# A nanobody against the toxin RelE

The target was the addiction module toxin RelE from Chloroflexota, possibly a single domain of it: MKIELQYRGQKFNIYAIINDDGRCPSIDFLEQVKQNDPASHKSLVNLYTRHADHGPIKNIRKSRLLRGNLLEFKSRQGDRILYFYLPAGKTILTNGFHKGVPAETEYRKAERMREQFLREGENV

The starting binder was a 115-residue nanobody: QVQLVESGGALVQPGGSLRLSCAASGFDVSLYSVRWYRQAPGKEREWVAGMTYIGGFTSYEDSVKGRFTISRDDARNTVYLQMNSLKPEDTAVYYCNVYLGQYYWGQGTQVTVSS

Predicted complex (target, then binder):
């Protein structure tokens, strides 16, 4: 499991998880949103680029702590990208989902990705 | 019709260089994130390098960082992987990949690094 740089900012660098099967769930979701709802795509990209350049988004309707080290960016349209922090100013995108999808399932997916990534980093 | 074709793989001695090409057709490569992967015999396919569609940022797996460079030629609709200071552990079939509602892979190009 690897991370791929998506954006270099003044406060944070944004990375996306690459799974062992080569999939990139967060960016694949953004590509899907770009095709079906360009305004929502722009909203999500603006949120993580503003986060990278200026620091955490203060408006809880746009980004919030969910639990532990799991957070979300949320577009006005209700599309979400999940993320967690690593040291040295890294923001790690895990997966995304549309409004109306059972969020708890997606939260558990993000937590499993984070746990696997951290475990593999300890075994280097 | 979406298609990716890798080329440029060869047999090369340790310390040598190669440039791989990923020629895209049926879509504009500049509008999508493009990634290079490799698969050594008996191993799982692993991510090597990526270039984002937003801002053109690049990133690399730790073992190739400083030696490999991903780049894009929009006029030729082609992505490159410049590989310098090649080592025997770089021996693999190299693939490029995009996601456009489903994953598209090329056929792969063989890189062999040996004396």
């Amino acid at each position: 499991m690897k991370i791929e740089l998506q954006y270099r900012g003044q406060k944070f660098n944004i990375y996306a998880i690459i799974n062992d099967d080569g999939r990139c769930p967060s960016i694949d979701f953004l590509e899907q949103v770009k095709q079906n709802d360009p305004a929502s795509h722009k909203s999500l990209v603006n949120l993580y680029t503003r986060h990278a350049d200026h620091g955490p988004i203060k408006n809880i309707r746009k980004s919030r702590l969910l639990r532990g080290n799991l957070l979300e960016f949320k577009s006005r349209q209700g599309d979400r990208i999940l993320y967690f922090y690593l040291p040295a100013g890294k923001t790690i995108l895990t997966n995304g989902f549309h409004k109306g999808v059972p969020a708890e399932t997606e939260y558990r997916k993000a937590e499993r990705m984070r746990e696997q990534f951290l475990r593999e980093g300890e075994n280097v | 019709q979406v298609q990716l074709v890798e080329s440029g793989g060869a047999l090369v001695q340790p310390g040598g260089s190669l440039r791989l090409s990923c020629a895209a057709s049926g879509f504009d490569v500049s509008l999508y994130s493009v990634r290079w992967y490799r698969q050594a015999p008996g191993k799982e396919r692993e991510w090597v390098a990526g270039m984002t569609y937003i801002g053109g940022f690049t990133s690399y797996e730790d073992s190739v960082k400083g030696r490999f460079t991903i780049s894009r030629d929009d006029a030729r609709n082609t992505v490159y992987l410049q590989m310098n200071s090649l080592k025997p552990e770089d021996t693999a079939v190299y693939y490029c990949n995009v996601y456009l509602g489903q994953y598209y892979w090329g056929q792969g190009t063989q890189v062999t690094v040996s004396s």

The site comprised target strands (Lys2 to Arg8, and Ile18), a loop (Gly22 to Cys24) and helical residues between Ile27 and Thr49. Numbering ran sequentially along each chain, without an antibody scheme. All structures and binding changes were computed, and none was checked by experiment. The starting nanobody, the initial running best, could not be placed reliably on the target.

## The binding loops, CDR1 to CDR3

The first step changed tyrosine 53 to serine in CDR2, and the variant ranked lower. An aromatic ring was lost, but neither design had a dependable pose from which to read the consequences.

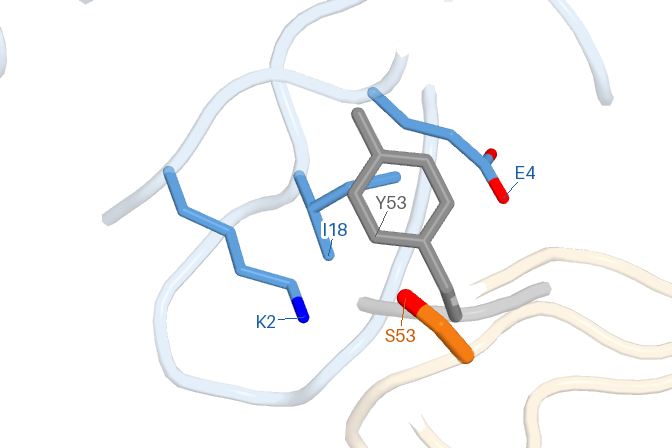
Tyrosine 53 to serine near target Lys2, Glu4 and Ile18, with the old binder overlaid on the new pose (old side chain gray, new orange, target residues blue). Dashes in these pictures mark polar contacts in a single prediction; a bond that most other predictions lack is treated as absent in the text.

Changing threonine 58 to asparagine in CDR2 and tyrosine 103 to glutamine in CDR3 proved inferior by the score. The placement remained uncertain, and neither amide could be blamed individually.

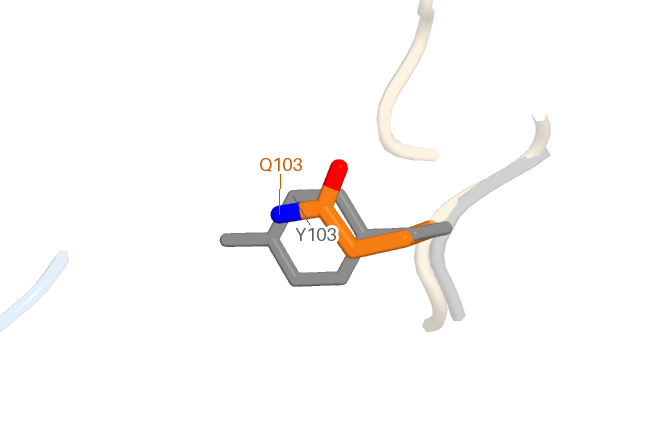
Tyrosine 103 to glutamine, overlaid on the new pose, with no target residue close enough to draw.

With two CDR1 replacements, tyrosine 32 to arginine and arginine 35 to glycine, computed binding went down. The pair moved a positive charge along the loop without producing a credible complex.

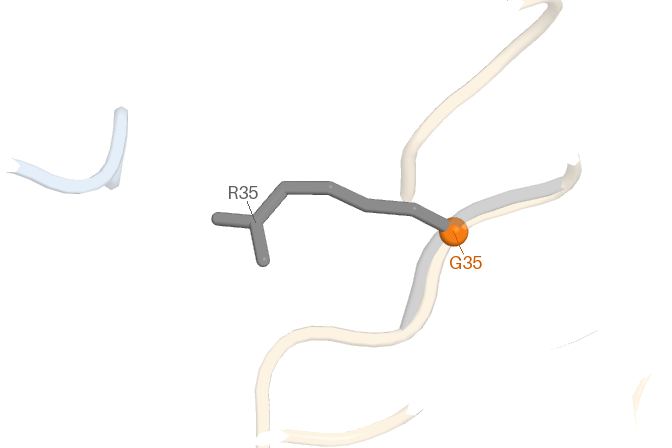
Arginine 35 to glycine, overlaid on the new pose, with no target residue within drawing range.

Isoleucine 54 to valine in CDR2, combined with tyrosine 103 to glutamine, ranked lower. Both side chains became smaller, but no trustworthy contacts were available to explain the result.

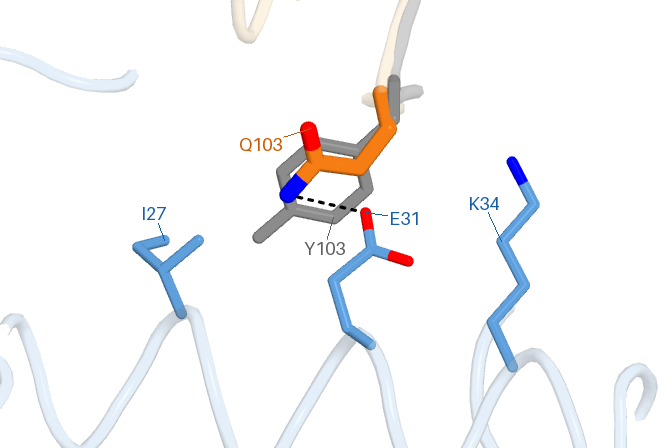
Tyrosine 103 to glutamine, overlaid on the new pose near target Ile27, Glu31 and Lys34.

The next step changed threonine 52 to leucine and tyrosine 53 to arginine, and was inferior by the score. Adding hydrophobic bulk and a charge to CDR2 left the pose unresolved.

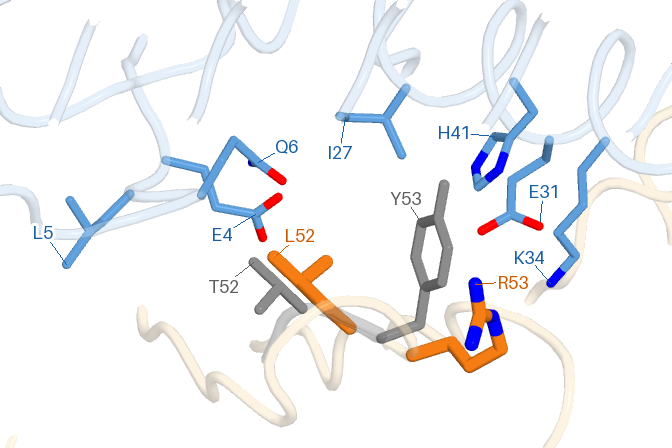
Threonine 52 to leucine and tyrosine 53 to arginine, with target residues including Glu4, Gln6, Glu31 and His41.

When leucine 31 was changed to serine in CDR1, computed binding went up sharply, and the variant became the running best. A well-defined pose emerged, with the backbone of binder Ser31 hydrogen-bonded to target Lys34. That bond did not use the serine hydroxyl, so the benefit may have come from removing a greasy side chain beside a charged surface.

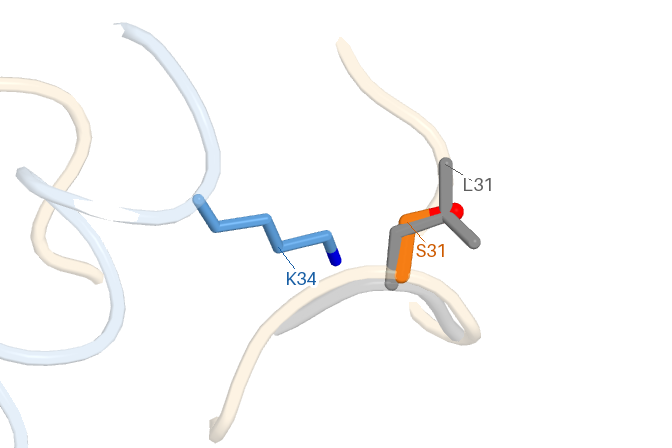
Leucine 31 to serine beside target Lys34.

## CDR2 and CDR3 against the strand and helix

Threonine 58 to leucine ranked lower than the new running best. Either side chain only grazed target Leu5, and binder Tyr103 gained a hydrogen bond to the backbone of target Cys24. These contacts did not account for the decline.

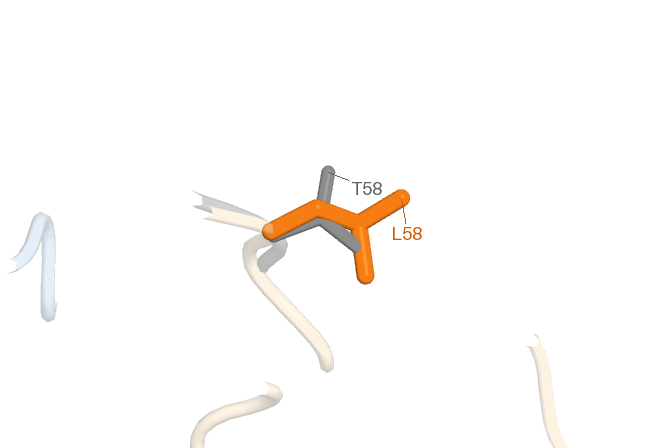
Threonine 58 to leucine, with no target residue near enough to show.

Changing tyrosine 99 to leucine in CDR3 sent computed binding steeply down. The tyrosine had rested against target Asp28, whereas the variant had no reliable placement. Hydrophobicity alone apparently could not substitute for the broad ring and its polar tip.

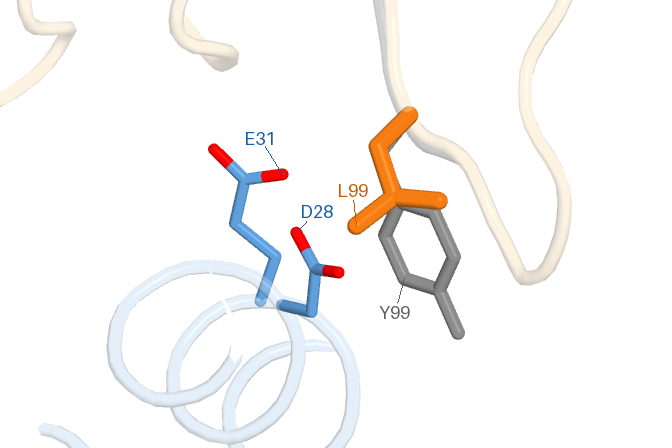
Tyrosine 99 to leucine near target Asp28 and Glu31.

Phenylalanine 57 to glutamate in CDR2, together with leucine 100 to asparagine in CDR3, left the ranking essentially level. The phenylalanine had lain along target Leu5, Gln6, Tyr7 and Arg8; the glutamate gave up Tyr7 but formed a salt bridge with Arg8. The asparagine hydrogen-bonded to target Gln35, which the leucine had only brushed, and binder Thr52 gained a hydrogen bond to target Gln6. The new polar contacts may merely have repaid the cost of shedding water and losing packing. Neither replacement was kept.

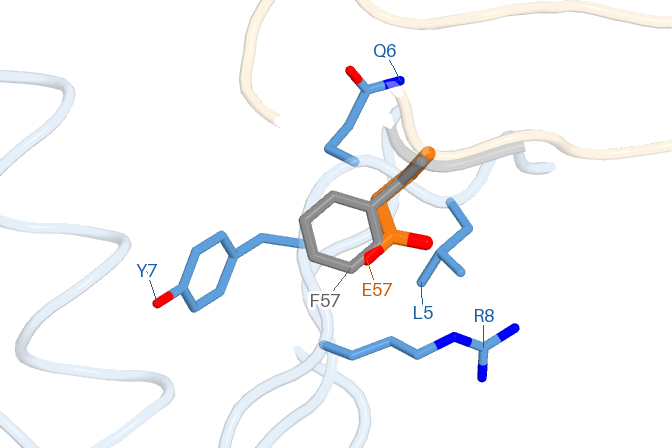
Phenylalanine 57 to glutamate along target Leu5, Gln6, Tyr7 and Arg8.

Tyrosine 99 to arginine was far inferior by the score. A positive charge might have seemed suited to target Asp28, but the tyrosine's packing was lost along with any dependable pose. As with leucine, the ring's shape appeared to be missed.

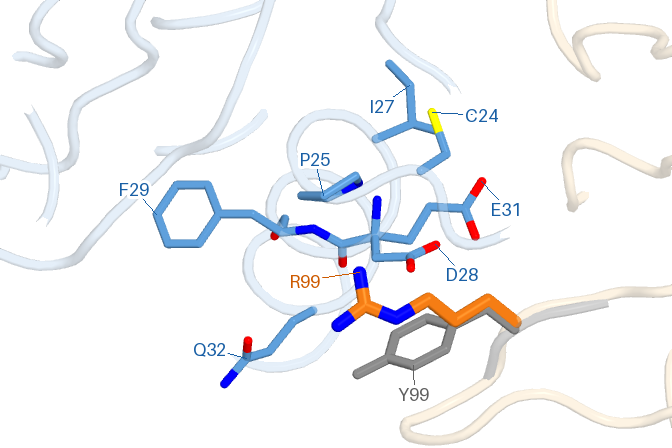
Tyrosine 99 to arginine, overlaid on the earlier pose near target Ile27, Asp28 and Glu31.

## CDR1 and its charged neighbors

Arginine 35 to tyrosine ranked much lower. The arginine had packed against target Glu4 and Cys24 and formed a salt bridge with Glu4. A neutral ring could not supply that charge pairing, which probably explained why the pose became uncertain.

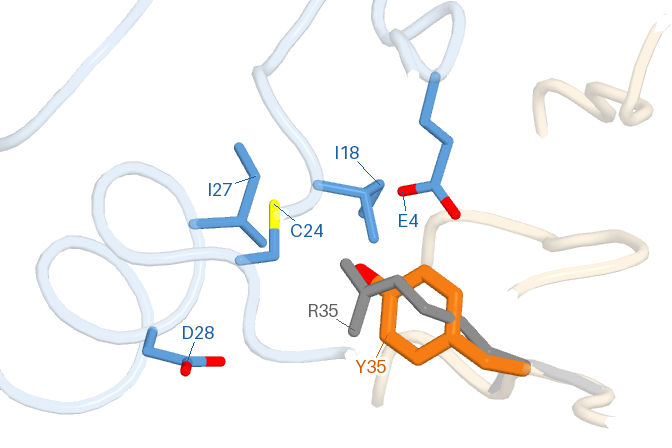
Arginine 35 to tyrosine, overlaid on the earlier pose near target Glu4, Ile18 and Cys24.

Serine 31 to aspartate left computed binding about unchanged, and serine stayed. The backbone hydrogen bond to target Lys34 persisted, but no salt bridge formed. The position seemed to accept a small polar residue with or without a negative charge.

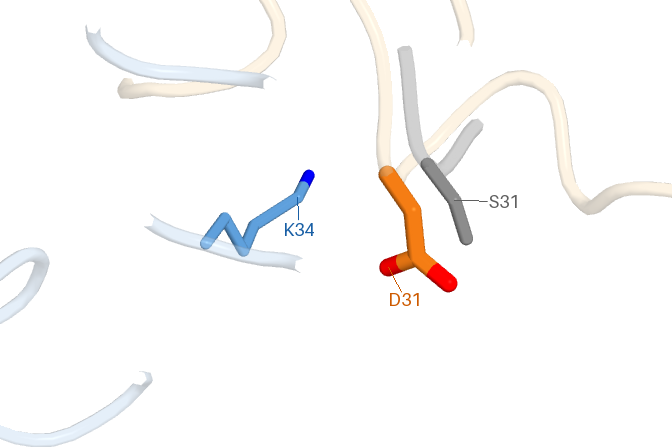
Serine 31 to aspartate beside target Lys34.

With arginine 35 changed to threonine, computed binding went down heavily. The salt bridge to target Glu4 and the packing on Cys24 gave way to an unresolved complex. Large and small neutral residues had now fared alike, suggesting a need for arginine's charge and reach.

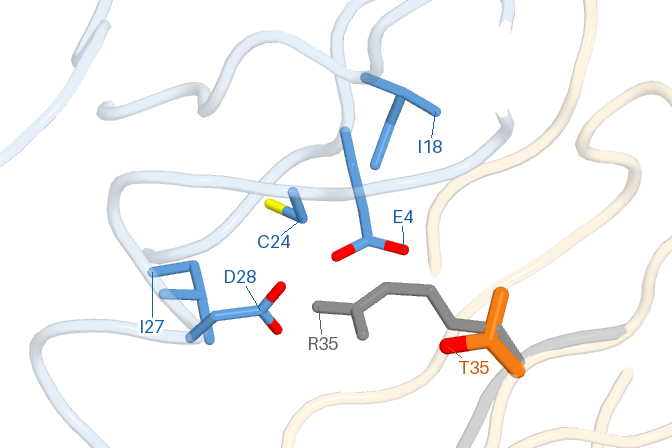
Arginine 35 to threonine, overlaid on the earlier pose near target Glu4, Cys24 and Ile27.

## The strand backbone and the acidic helix

Threonine 52 to serine, paired with phenylalanine 57 to glutamate, was far superior by the score, and both were carried into the running best. The threonine had simply packed against target Gln6; the serine also hydrogen-bonded to its side chain and backbone. The glutamate kept the packing on target Leu5, Gln6 and Tyr7 and formed a salt bridge with Arg8. Elsewhere, binder Ser33 lost its side-chain hydrogen bond to target Glu31, and binder Ser59 its packing on target Leu5.

Removing threonine's methyl group may have let the hydroxyl approach the strand more closely. However, neither replacement was tested alone, and the glutamate had earlier brought no gain with a different partner, so the credit belonged to the pair.

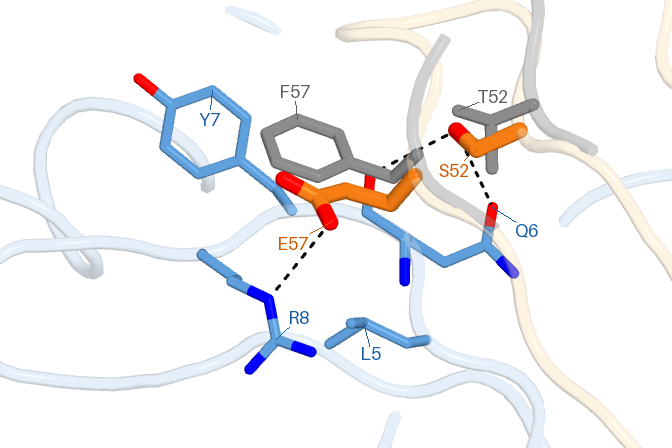
Threonine 52 to serine and phenylalanine 57 to glutamate along target Leu5, Gln6, Tyr7 and Arg8.

Tyrosine 103 to tryptophan ranked lower than this running best. The tyrosine had packed on target Arg23 and Asp28 and hydrogen-bonded to Asp28. The larger ring lay against target Gly22 and Arg23 instead, while binder Tyr32 gained contact with target Lys34. The extra packing apparently did not make up for losing the bond to Asp28.

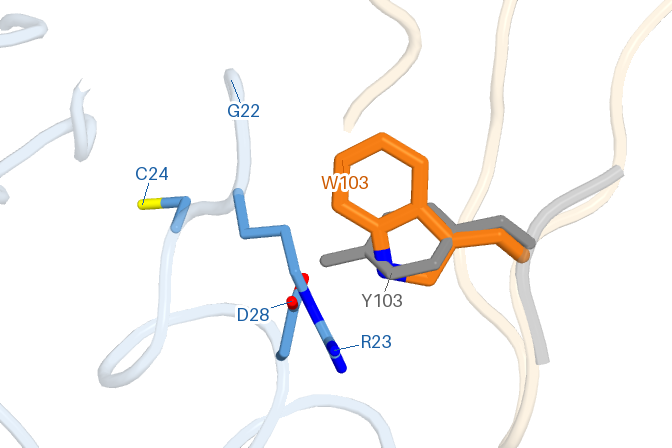
Tyrosine 103 to tryptophan near target Gly22, Arg23, Cys24 and Asp28.

Serine 33 to threonine in CDR1 was roughly equal by the score and was not retained. It preserved the backbone hydrogen bond to target Glu31 and added one from its side chain. An exposed bond of this kind competes with water and may have been worth little.

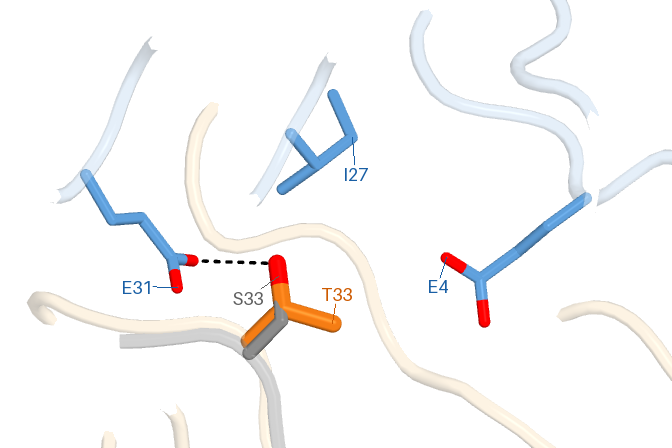
Serine 33 to threonine near target Glu4, Ile27 and Glu31.

Serine 59 to histidine in CDR2 brought computed binding down markedly. The serine had touched target Glu4 and hydrogen-bonded to the backbone of Leu5. The histidine packed on both but bonded to the backbone of target Ile3 instead, suggesting that the short hydroxyl better matched the strand's spacing.

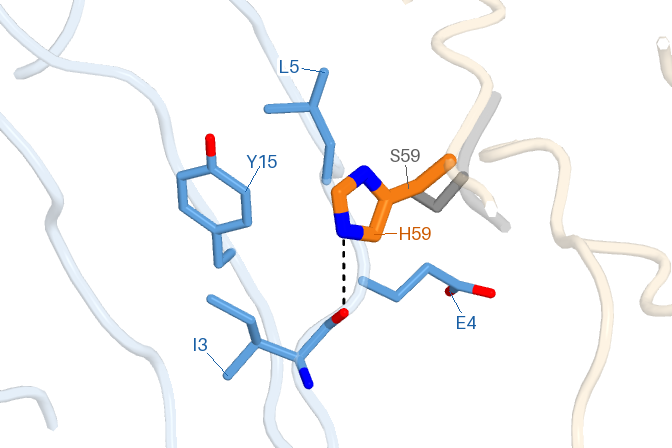
Serine 59 to histidine beside target Ile3, Glu4, Leu5 and Tyr15.

The combination of tyrosine 32 to phenylalanine and threonine 58 to leucine ranked lower. The phenylalanine kept the tyrosine's packing on target Glu31 and also reached target Gln35, while binder position 58 still made only glancing contact with target Leu5. The contacts offered no clear cause. The leucine had already lowered the ranking by itself, so the phenylalanine's effect remained unknown.

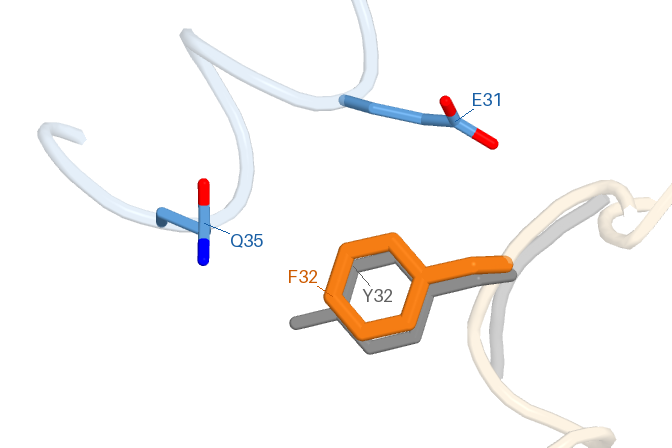
Tyrosine 32 to phenylalanine near target Glu31 and Gln35.

Tyrosine 99 to aspartate was inferior by the score. Where the ring had packed on target Asp28, the new carboxylate sat close to that like charge and touched target Glu31. Binder Tyr32, Ile54 and Ser59 gained packing on target Lys34, Tyr7 and Leu5, respectively. However, binder Ser33 lost its backbone bond to target Glu31, binder Arg35 its contact with target Cys24, and binder Ser52 its bond to the side chain of target Gln6. The missing ring was again the likely problem, perhaps compounded by repulsion.

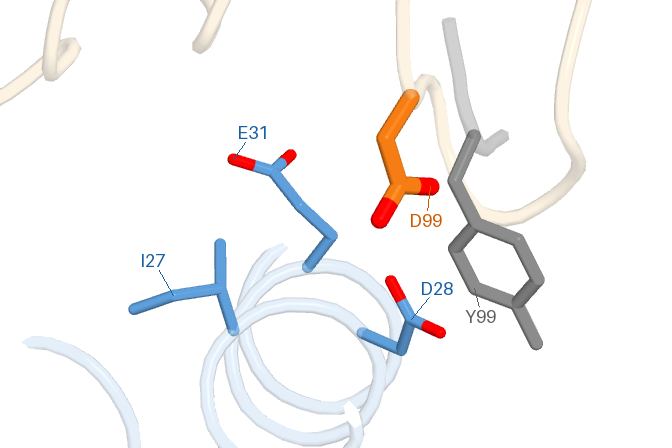
Tyrosine 99 to aspartate near target Ile27, Asp28 and Glu31.

## The interface as a whole

The best design carried leucine 31 to serine, threonine 52 to serine and phenylalanine 57 to glutamate. It ranked far higher than the start and had a confidently predicted interface.

Its sequence was: QVQLVESGGALVQPGGSLRLSCAASGFDVSSYSVRWYRQAPGKEREWVAGMSYIGGETSYEDSVKGRFTISRDDARNTVYLQMNSLKPEDTAVYYCNVYLGQYYWGQGTQVTVSS

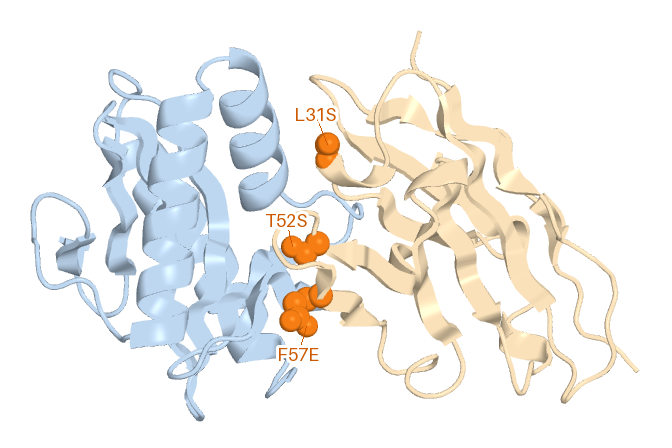
The final complex, with the target pale blue, the binder pale orange and the side chains that differ from the start as orange spheres.

Along the target strand, the predictions favored complementary charges and short hydrogen-bonding side chains: binder Arg35 against target Glu4, Ser59 against the Leu5 backbone, and Ser52 with Glu57 against Gln6 and Arg8. Binder framework residues also made contacts, though none was varied: Tyr37 with target Gly22, Trp47 with target Lys2, Glu4 and Ile18, and Glu61 with target Lys2.

On the helical side, the predictions favored binder Tyr99 and Tyr103 around target Asp28, a small polar residue at binder position 31 beside target Lys34, and serine or threonine at position 33 beside target Glu31. Binder Tyr32 and Tyr53 also lay against target Glu31, with Tyr53 bonding to target His41 and binder Ile54 touching target Val45. The predictions disfavored leucine at binder positions 31 and 58, neutral residues at 35, histidine at 59, tryptophan at 103 and loss of the ring at 99.